# Minibinder mutations against archaeal SRP19

Target, archaeal SRP19: MSEDRAIVIYPEYFDFNLNRSQGRKVPVNISVKKPNVEEIFGILKNLGSSVKKSQKSHSSNWHSELGSINLFYEGTKVSLLHKIGKELKIIRKTD

Starting binder, 92 residues: GDDDEEDDEEEEEREERYELIDSIFDKLAEILENAYYKYKLKDKEIREKFEELDDEAEDILDRLEDAPDDDLDEAIEEFYDFVDEIERILRR

In silico complex, binder last:
Amino acid sequence: MSEDRAIVIYPEYFDFNLNRSQGRKVPVNISVKKPNVEEIFGILKNLGSSVKKSQKSHSSNWHSELGSINLFYEGTKVSLLHKIGKELKIIRKTD
Amino acid sequence: GDDDEEDDEEEEEREERYELIDSIFDKLAEILENAYYKYKLKDKEIREKFEELDDEAEDILDRLEDAPDDDLDEAIEEFYDFVDEIERILRR
């Protein structure tokens, strides 16, 4: 039975200017300034995940315009967020 | 820049806490991924358990971020207890 977990990824999860109650879900050290859906989408496609973008906003930040990504993932959400945060930091090193 | 010496000590303590939380997140991600692959291959009935483990890991991270300095050791102990539980499960 394929029971891969449906996961929603919001860019706010990786925003170092937010605290966890505001939506950040990874440590500050693997958070970035102004994360965006396009970077995260590219990372997830390289992981080979079945991904779709959405215009739905994070429910805690109802006036956010950043969007979200929906995917099915074979793994835990914590490990997925870790991979995304680490890759975001690598991508941003060339700024 | 002007209050450097006191600010440096407070900044060092804050950076040490961020590094601690980062290293704990690294470990949580590692042990959960390892456990997922082992359980996926051996026991499909435990998938629900992994959603619970994700939730518990998030709770640990919340406590570590918000713990007063006096309570930080207890939050770290909860993390070590969590790791021990998962490693015990992996040996079965």

The site combines a target helix bearing Val78, Ser79, Leu81, His82 and lysines with loops around Arg20, Pro27 and Thr76. The binder's first helix lays Phe25, Ala29, Leu32 and Tyr36 against it, while its second offers acidic side chains to target Arg5, Arg20, Arg24 and Lys25. All structures and binding outcomes here are computed, not measured.

## p.Ala29Met, p.Lys40Tyr and p.Arg47Lys

Per the model, these mutations probably lower affinity sharply. No reliable complex emerges. Binder Ala29 originally sits against target Ser79 and His82, where methionine may not fit. Lys40, in a binder loop, and Arg47, in the second helix, start with little or no target contact.

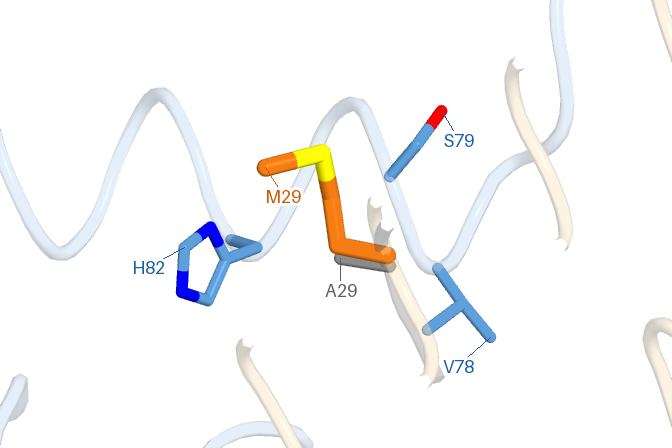
p.Ala29Met beside target Val78, Ser79 and His82, with the old side chain gray, the new one orange and target residues blue. These views use one predicted model apiece and draw its polar contacts as dashes; the discussion ignores those that don't recur across predictions.

## p.Phe25Ala and p.Tyr36His

Should the binder carry this pair, its predicted affinity falls steeply. The model cannot place it with confidence. Binder Phe25 normally covers target Val26, Pro27, Ile30, Val78, Leu81 and His82, a largely nonpolar patch that alanine is presumably too short to fill. Histidine also replaces the tyrosine resting on target Glu74 and Gly75.

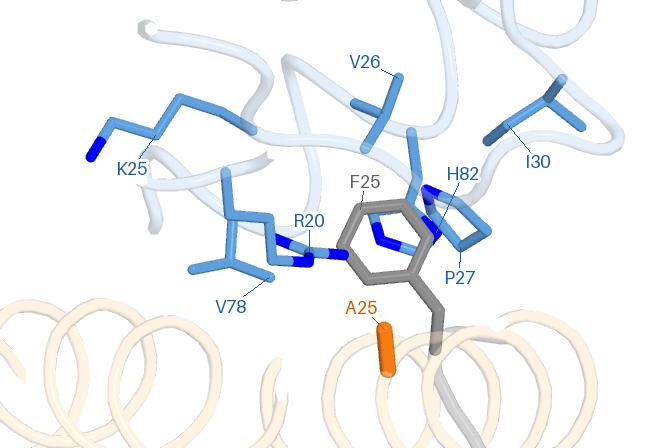
p.Phe25Ala with target Val26, Pro27, Ile30, Val78 and His82.

## p.Ile21Tyr, p.Ala29Glu and p.Glu65Gln

These mutations yield a much looser predicted binder. Its placement is uncertain. Larger side chains replace binder Ile21, against target Pro27, and Ala29, against Ser79 and His82, while glutamine removes the charge paired with target Arg24. Crowding, lost attraction or both could be responsible.

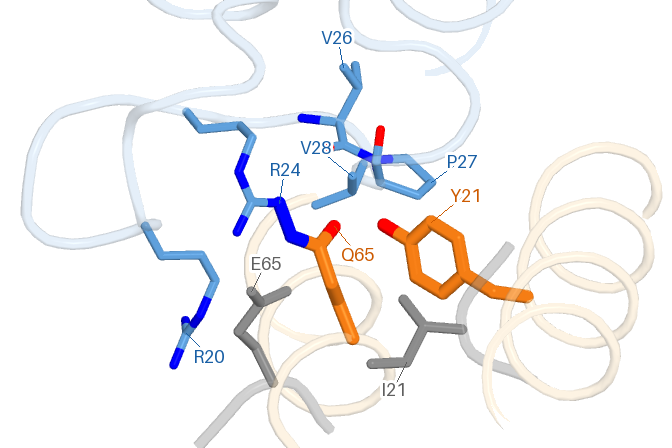
p.Glu65Gln and p.Ile21Tyr near target Arg20, Arg24 and Pro27.

## p.Phe25Met and p.Glu51Tyr

When this pair is applied, modelled binding weakens greatly. Binder Met25 keeps the phenylalanine's contacts except target Ile30. Tyr51 still lies against target Arg5, but without glutamate's complementary charge. These modest contact changes do not readily explain so large a drop.

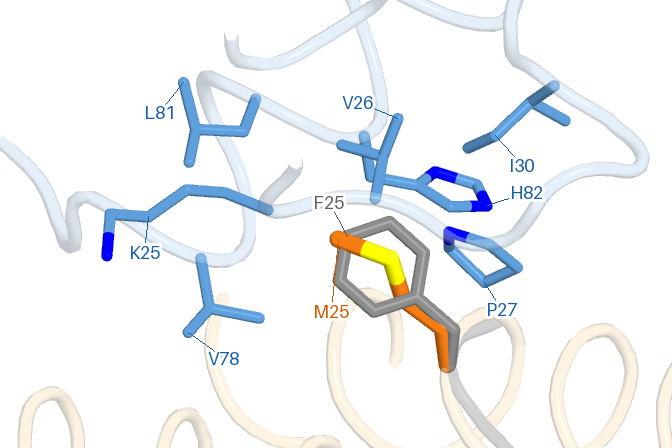
p.Phe25Met among target Val26, Pro27, Ile30, Leu81 and His82.

## p.Phe25Tyr, p.Ala29Ser and p.Asp62Gln

Per the model, this combination probably cuts affinity severely. No dependable binding arrangement appears. It adds hydroxyl groups at closely packed binder positions 25 and 29, which can be costly if they are buried without partners. It also removes the charge that binder Asp62 pairs with target Arg20.

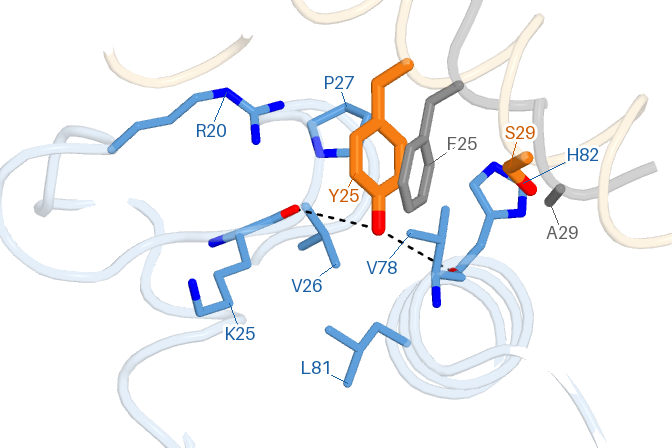
p.Phe25Tyr and p.Ala29Ser with target Val26, Pro27, Val78, Leu81 and His82.

## p.Tyr36Lys and p.Ala57Trp

With these mutations, affinity is expected to fall a long way. Binder Lys36 loses the tyrosine's hold on target Glu74 and Gly75. In the second helix, Trp57 reaches target Val78 and Leu81, where alanine only grazed Val78, and binder Glu65 gains a salt bridge to Arg20. Added contacts need not mean a better design.

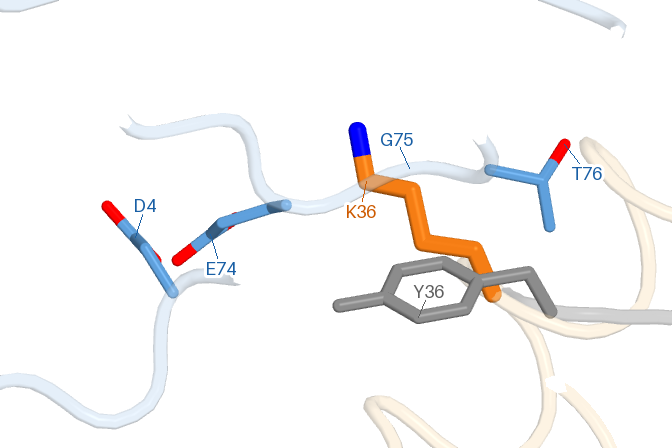
p.Tyr36Lys beside target Glu74, Gly75 and Thr76.

## p.Glu33Leu and p.Tyr36Phe

This pair gives a far looser binder in the prediction. Its position on the target is unresolved. Leucine cannot form binder Glu33's salt bridge with target Lys83, and phenylalanine drops the tyrosine hydroxyl from the ring by Glu74 and Gly75. This end of the interface may need polar groups.

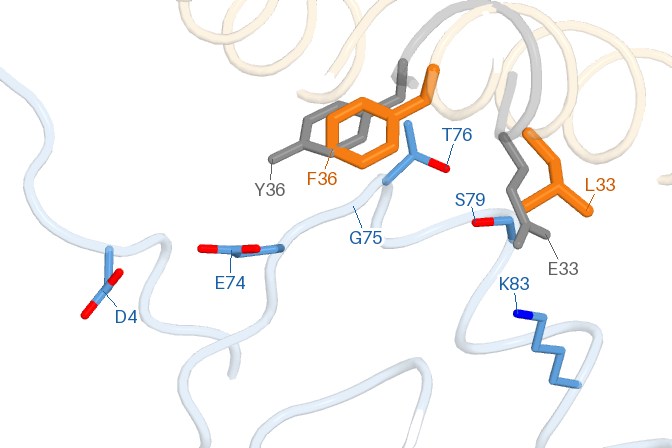
p.Tyr36Phe and p.Glu33Leu near target Glu74, Gly75, Ser79 and Lys83.

## p.Glu33Gln and p.Glu58Arg

When both are applied, computed binding weakens. Binder Gln33 trades the Lys83 salt bridge for hydrogen bonds to target Ser79 and the backbone of Glu74 and Thr76. Arg58 leans on target Val78, giving up the salt bridge to Lys25. On this basic surface, the new contacts apparently fail to repay the lost charge pairs.

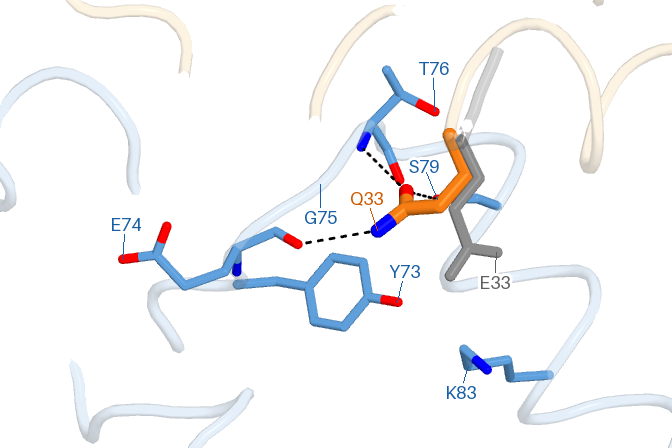
p.Glu33Gln with target Glu74, Thr76, Ser79 and Lys83.

## p.Leu32Val, p.Arg47Glu and p.Asp54Glu

Per the model, these mutations probably reduce affinity. Binder Asp54 pairs with target Arg5 and hydrogen-bonds to the backbone of Lys77 and Val78, whereas the longer glutamate merely brushes Thr76 and Lys77. That suggests length matters here as well as charge. Binder Val32 keeps target Thr76 but loses Val78, and Glu47 has no lasting contact. New contacts from binder Asp26 and Glu33 do not compensate.

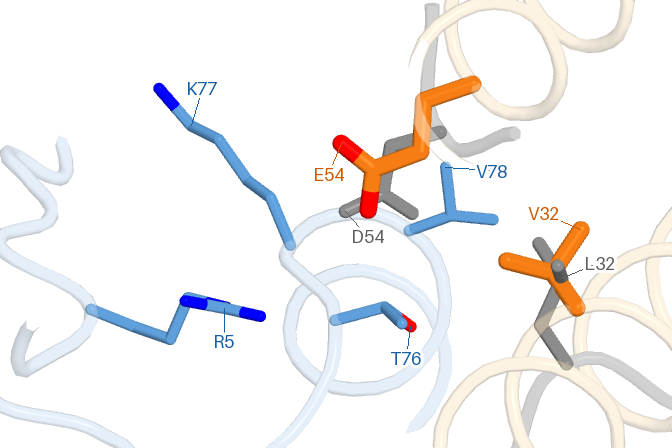
p.Asp54Glu and p.Leu32Val with target Arg5, Thr76, Lys77 and Val78.

## p.Tyr18Glu, p.Phe25Met and p.Asp66Glu

Should the binder carry these mutations, its predicted affinity rises. Binder Met25 again covers the nonpolar patch apart from Ile30. Glu18 only skims target Val28 and Asn29, where tyrosine rested on Val28, and Glu66 comes just within reach of Arg20 and Ser21. Extra negative charge may help, but the contacts do not settle the cause.

Methionine is evidently tolerated, which casts suspicion on p.Glu51Tyr in the earlier pairing. All three mutations carry forward into the best design so far.

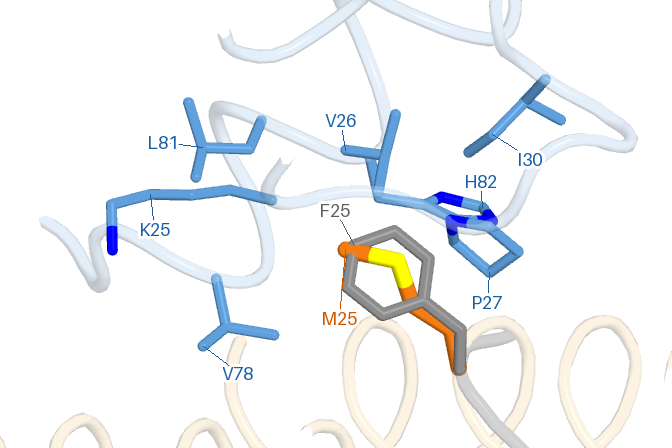
p.Phe25Met against target Val26, Pro27, Val78, Leu81 and His82.

## p.Met25Asp and p.Leu61Arg

This pair yields a much looser modelled binder than the best design so far. Binder Asp25 abandons the nonpolar packing for polar bonds to target Arg20 and His82. Arg61 touches Val78 but puts positive charge near Arg20, which leucine only grazed. The binder shifts, gaining salt bridges to Arg20 and Arg24 while losing its contacts with Pro27, Asn29 and Lys86. Both new charges seem poorly suited to their surroundings.

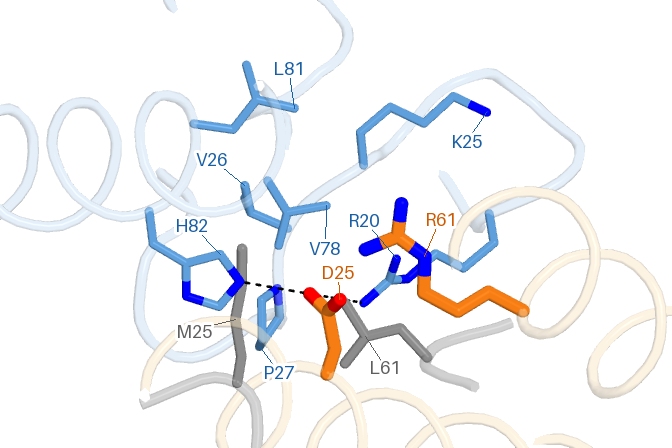
p.Met25Asp and p.Leu61Arg with target Arg20, Val26, Pro27, Val78 and His82.

## p.Ala29His and p.Tyr36His

With these histidines, binding should weaken markedly. The model finds no convincing complex. An imidazole ring may crowd target Ser79 and His82 at binder position 29, and at position 36 it may substitute poorly for tyrosine against Glu74 and Gly75.

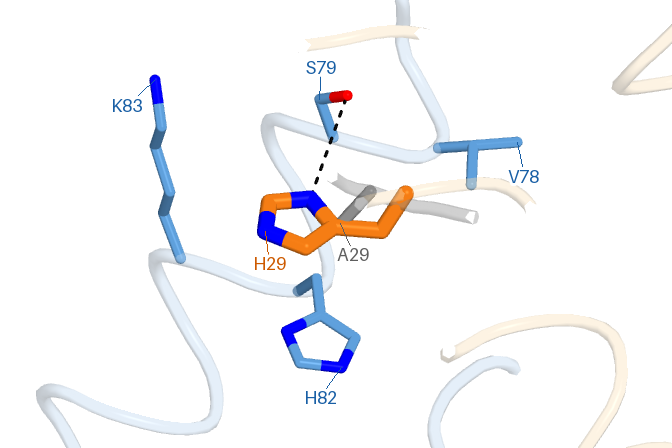
p.Ala29His beside target Val78, Ser79, His82 and Lys83.

## p.Ala29Asp and p.Glu33Lys

Per the model, this pair probably lowers affinity drastically. Docking is again uncertain. Aspartate brings charge into binder Ala29's close contact with the target helix, and lysine at position 33 could turn attraction to target Lys83 into repulsion.

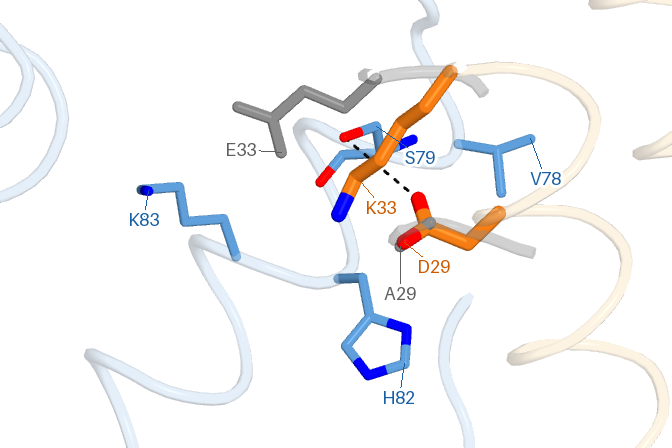
p.Ala29Asp and p.Glu33Lys near target Ser79, His82 and Lys83.

## p.Glu18His, p.Tyr36Leu and p.Lys40Arg

Should the binder carry these mutations, its computed affinity drops heavily. Binder His18 gains firmer contact with target Val28, but Leu36 retains only Gly75. In the best design so far, binder Lys40 forms a salt bridge with target Glu74, which arginine fails to keep despite its matching charge. Losing hold of Glu74 is a plausible cause.

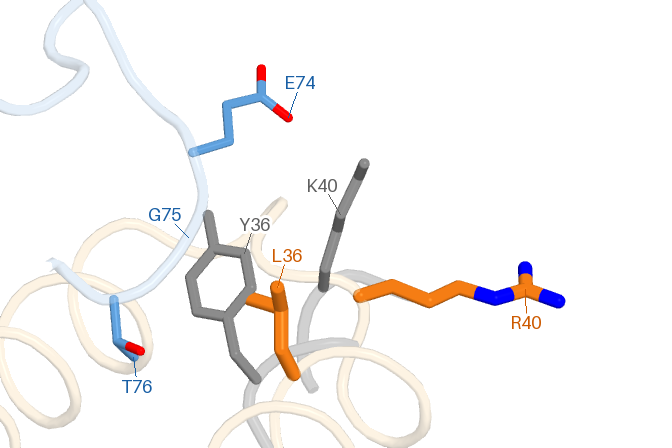
p.Tyr36Leu and p.Lys40Arg beside target Glu74, Gly75 and Thr76.

## p.Ile21Val and p.Ile46Ala

These mutations yield a tighter predicted binder. Binder Val21 sits against target Pro27 just as isoleucine does, and position 46, in the second helix, makes no stable target contact before or after. Elsewhere, binder Tyr36 adds target Thr76 and Glu65 gains a salt bridge to Arg20. The smaller side chains may let the helices settle differently, though neither mutation is isolated. Both carry forward.

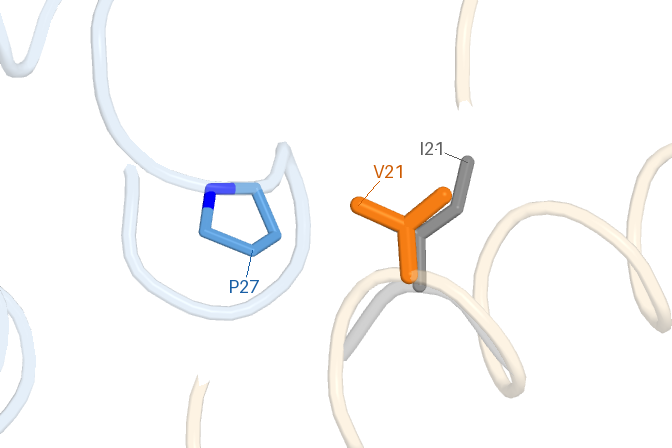
p.Ile21Val against target Pro27.

## p.Asp8Pro and p.Asp26Ser

When this pair is applied, predicted binding weakens substantially. Binder Ser26 still touches target His82 but loses aspartate's hydrogen bond to it and the salt bridge to Lys86. Position 8 stays clear of the target, although proline could disturb the first helix.

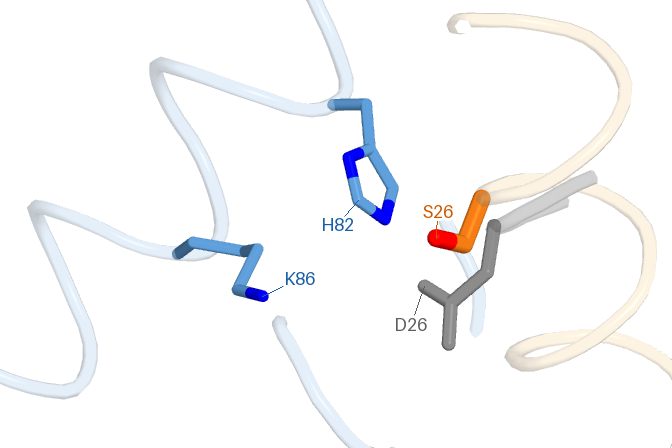
p.Asp26Ser with target His82 and Lys86.

## Resulting design

The best design overall carries p.Tyr18Glu, p.Ile21Val, p.Phe25Met, p.Ile46Ala and p.Asp66Glu. It is predicted to bind better than the starting design, with a confidently modelled interface in which binder Glu66 hydrogen-bonds to the backbone of target Arg20.

Final sequence: GDDDEEDDEEEEEREEREELVDSIMDKLAEILENAYYKYKLKDKEAREKFEELDDEAEDILDRLEEAPDDDLDEAIEEFYDFVDEIERILRR

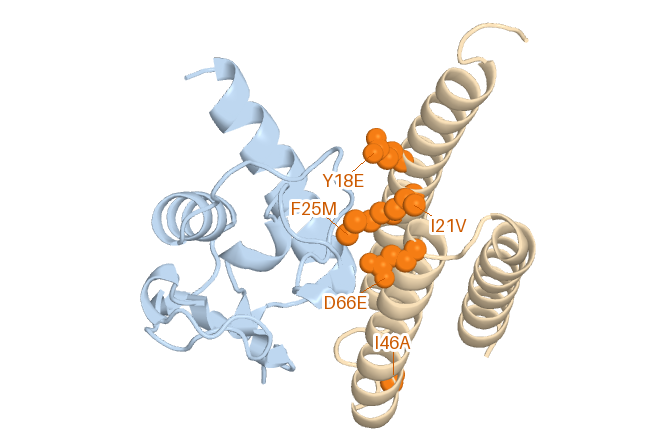
The final complex, with the target pale blue, the binder pale orange and side chains that differ from the start as orange spheres.

## What the target wants

The predictions favor a nonpolar center ringed by acidic side chains, although mutations always come in groups here, so individual preferences are inferences. In the center, binder position 25 suits methionine or phenylalanine against target Val26, Pro27, Leu81 and His82. Valine or isoleucine at 21 meets Pro27, alanine at 29 fits against Ser79 and His82, and Leu32 covers Thr76 and Val78. Binder Tyr36 and Lys40 hold the loop around target Glu74.

Around this center, the models favor binder Asp26 for target His82 and Lys86, Glu33 for Lys83, Glu51 for Arg5, Glu58 for Lys25, and Asp62 and Glu65 for Arg20 and Arg24. Position 54 appears to need the short reach of aspartate to engage Arg5 and the backbone of Lys77 and Val78.

The predictions argue against enlarging Ala29, replacing Tyr36, putting a tiny or polar residue at 25, neutralizing the acidic rim, or adding positive charge beside the target's lysines and arginines.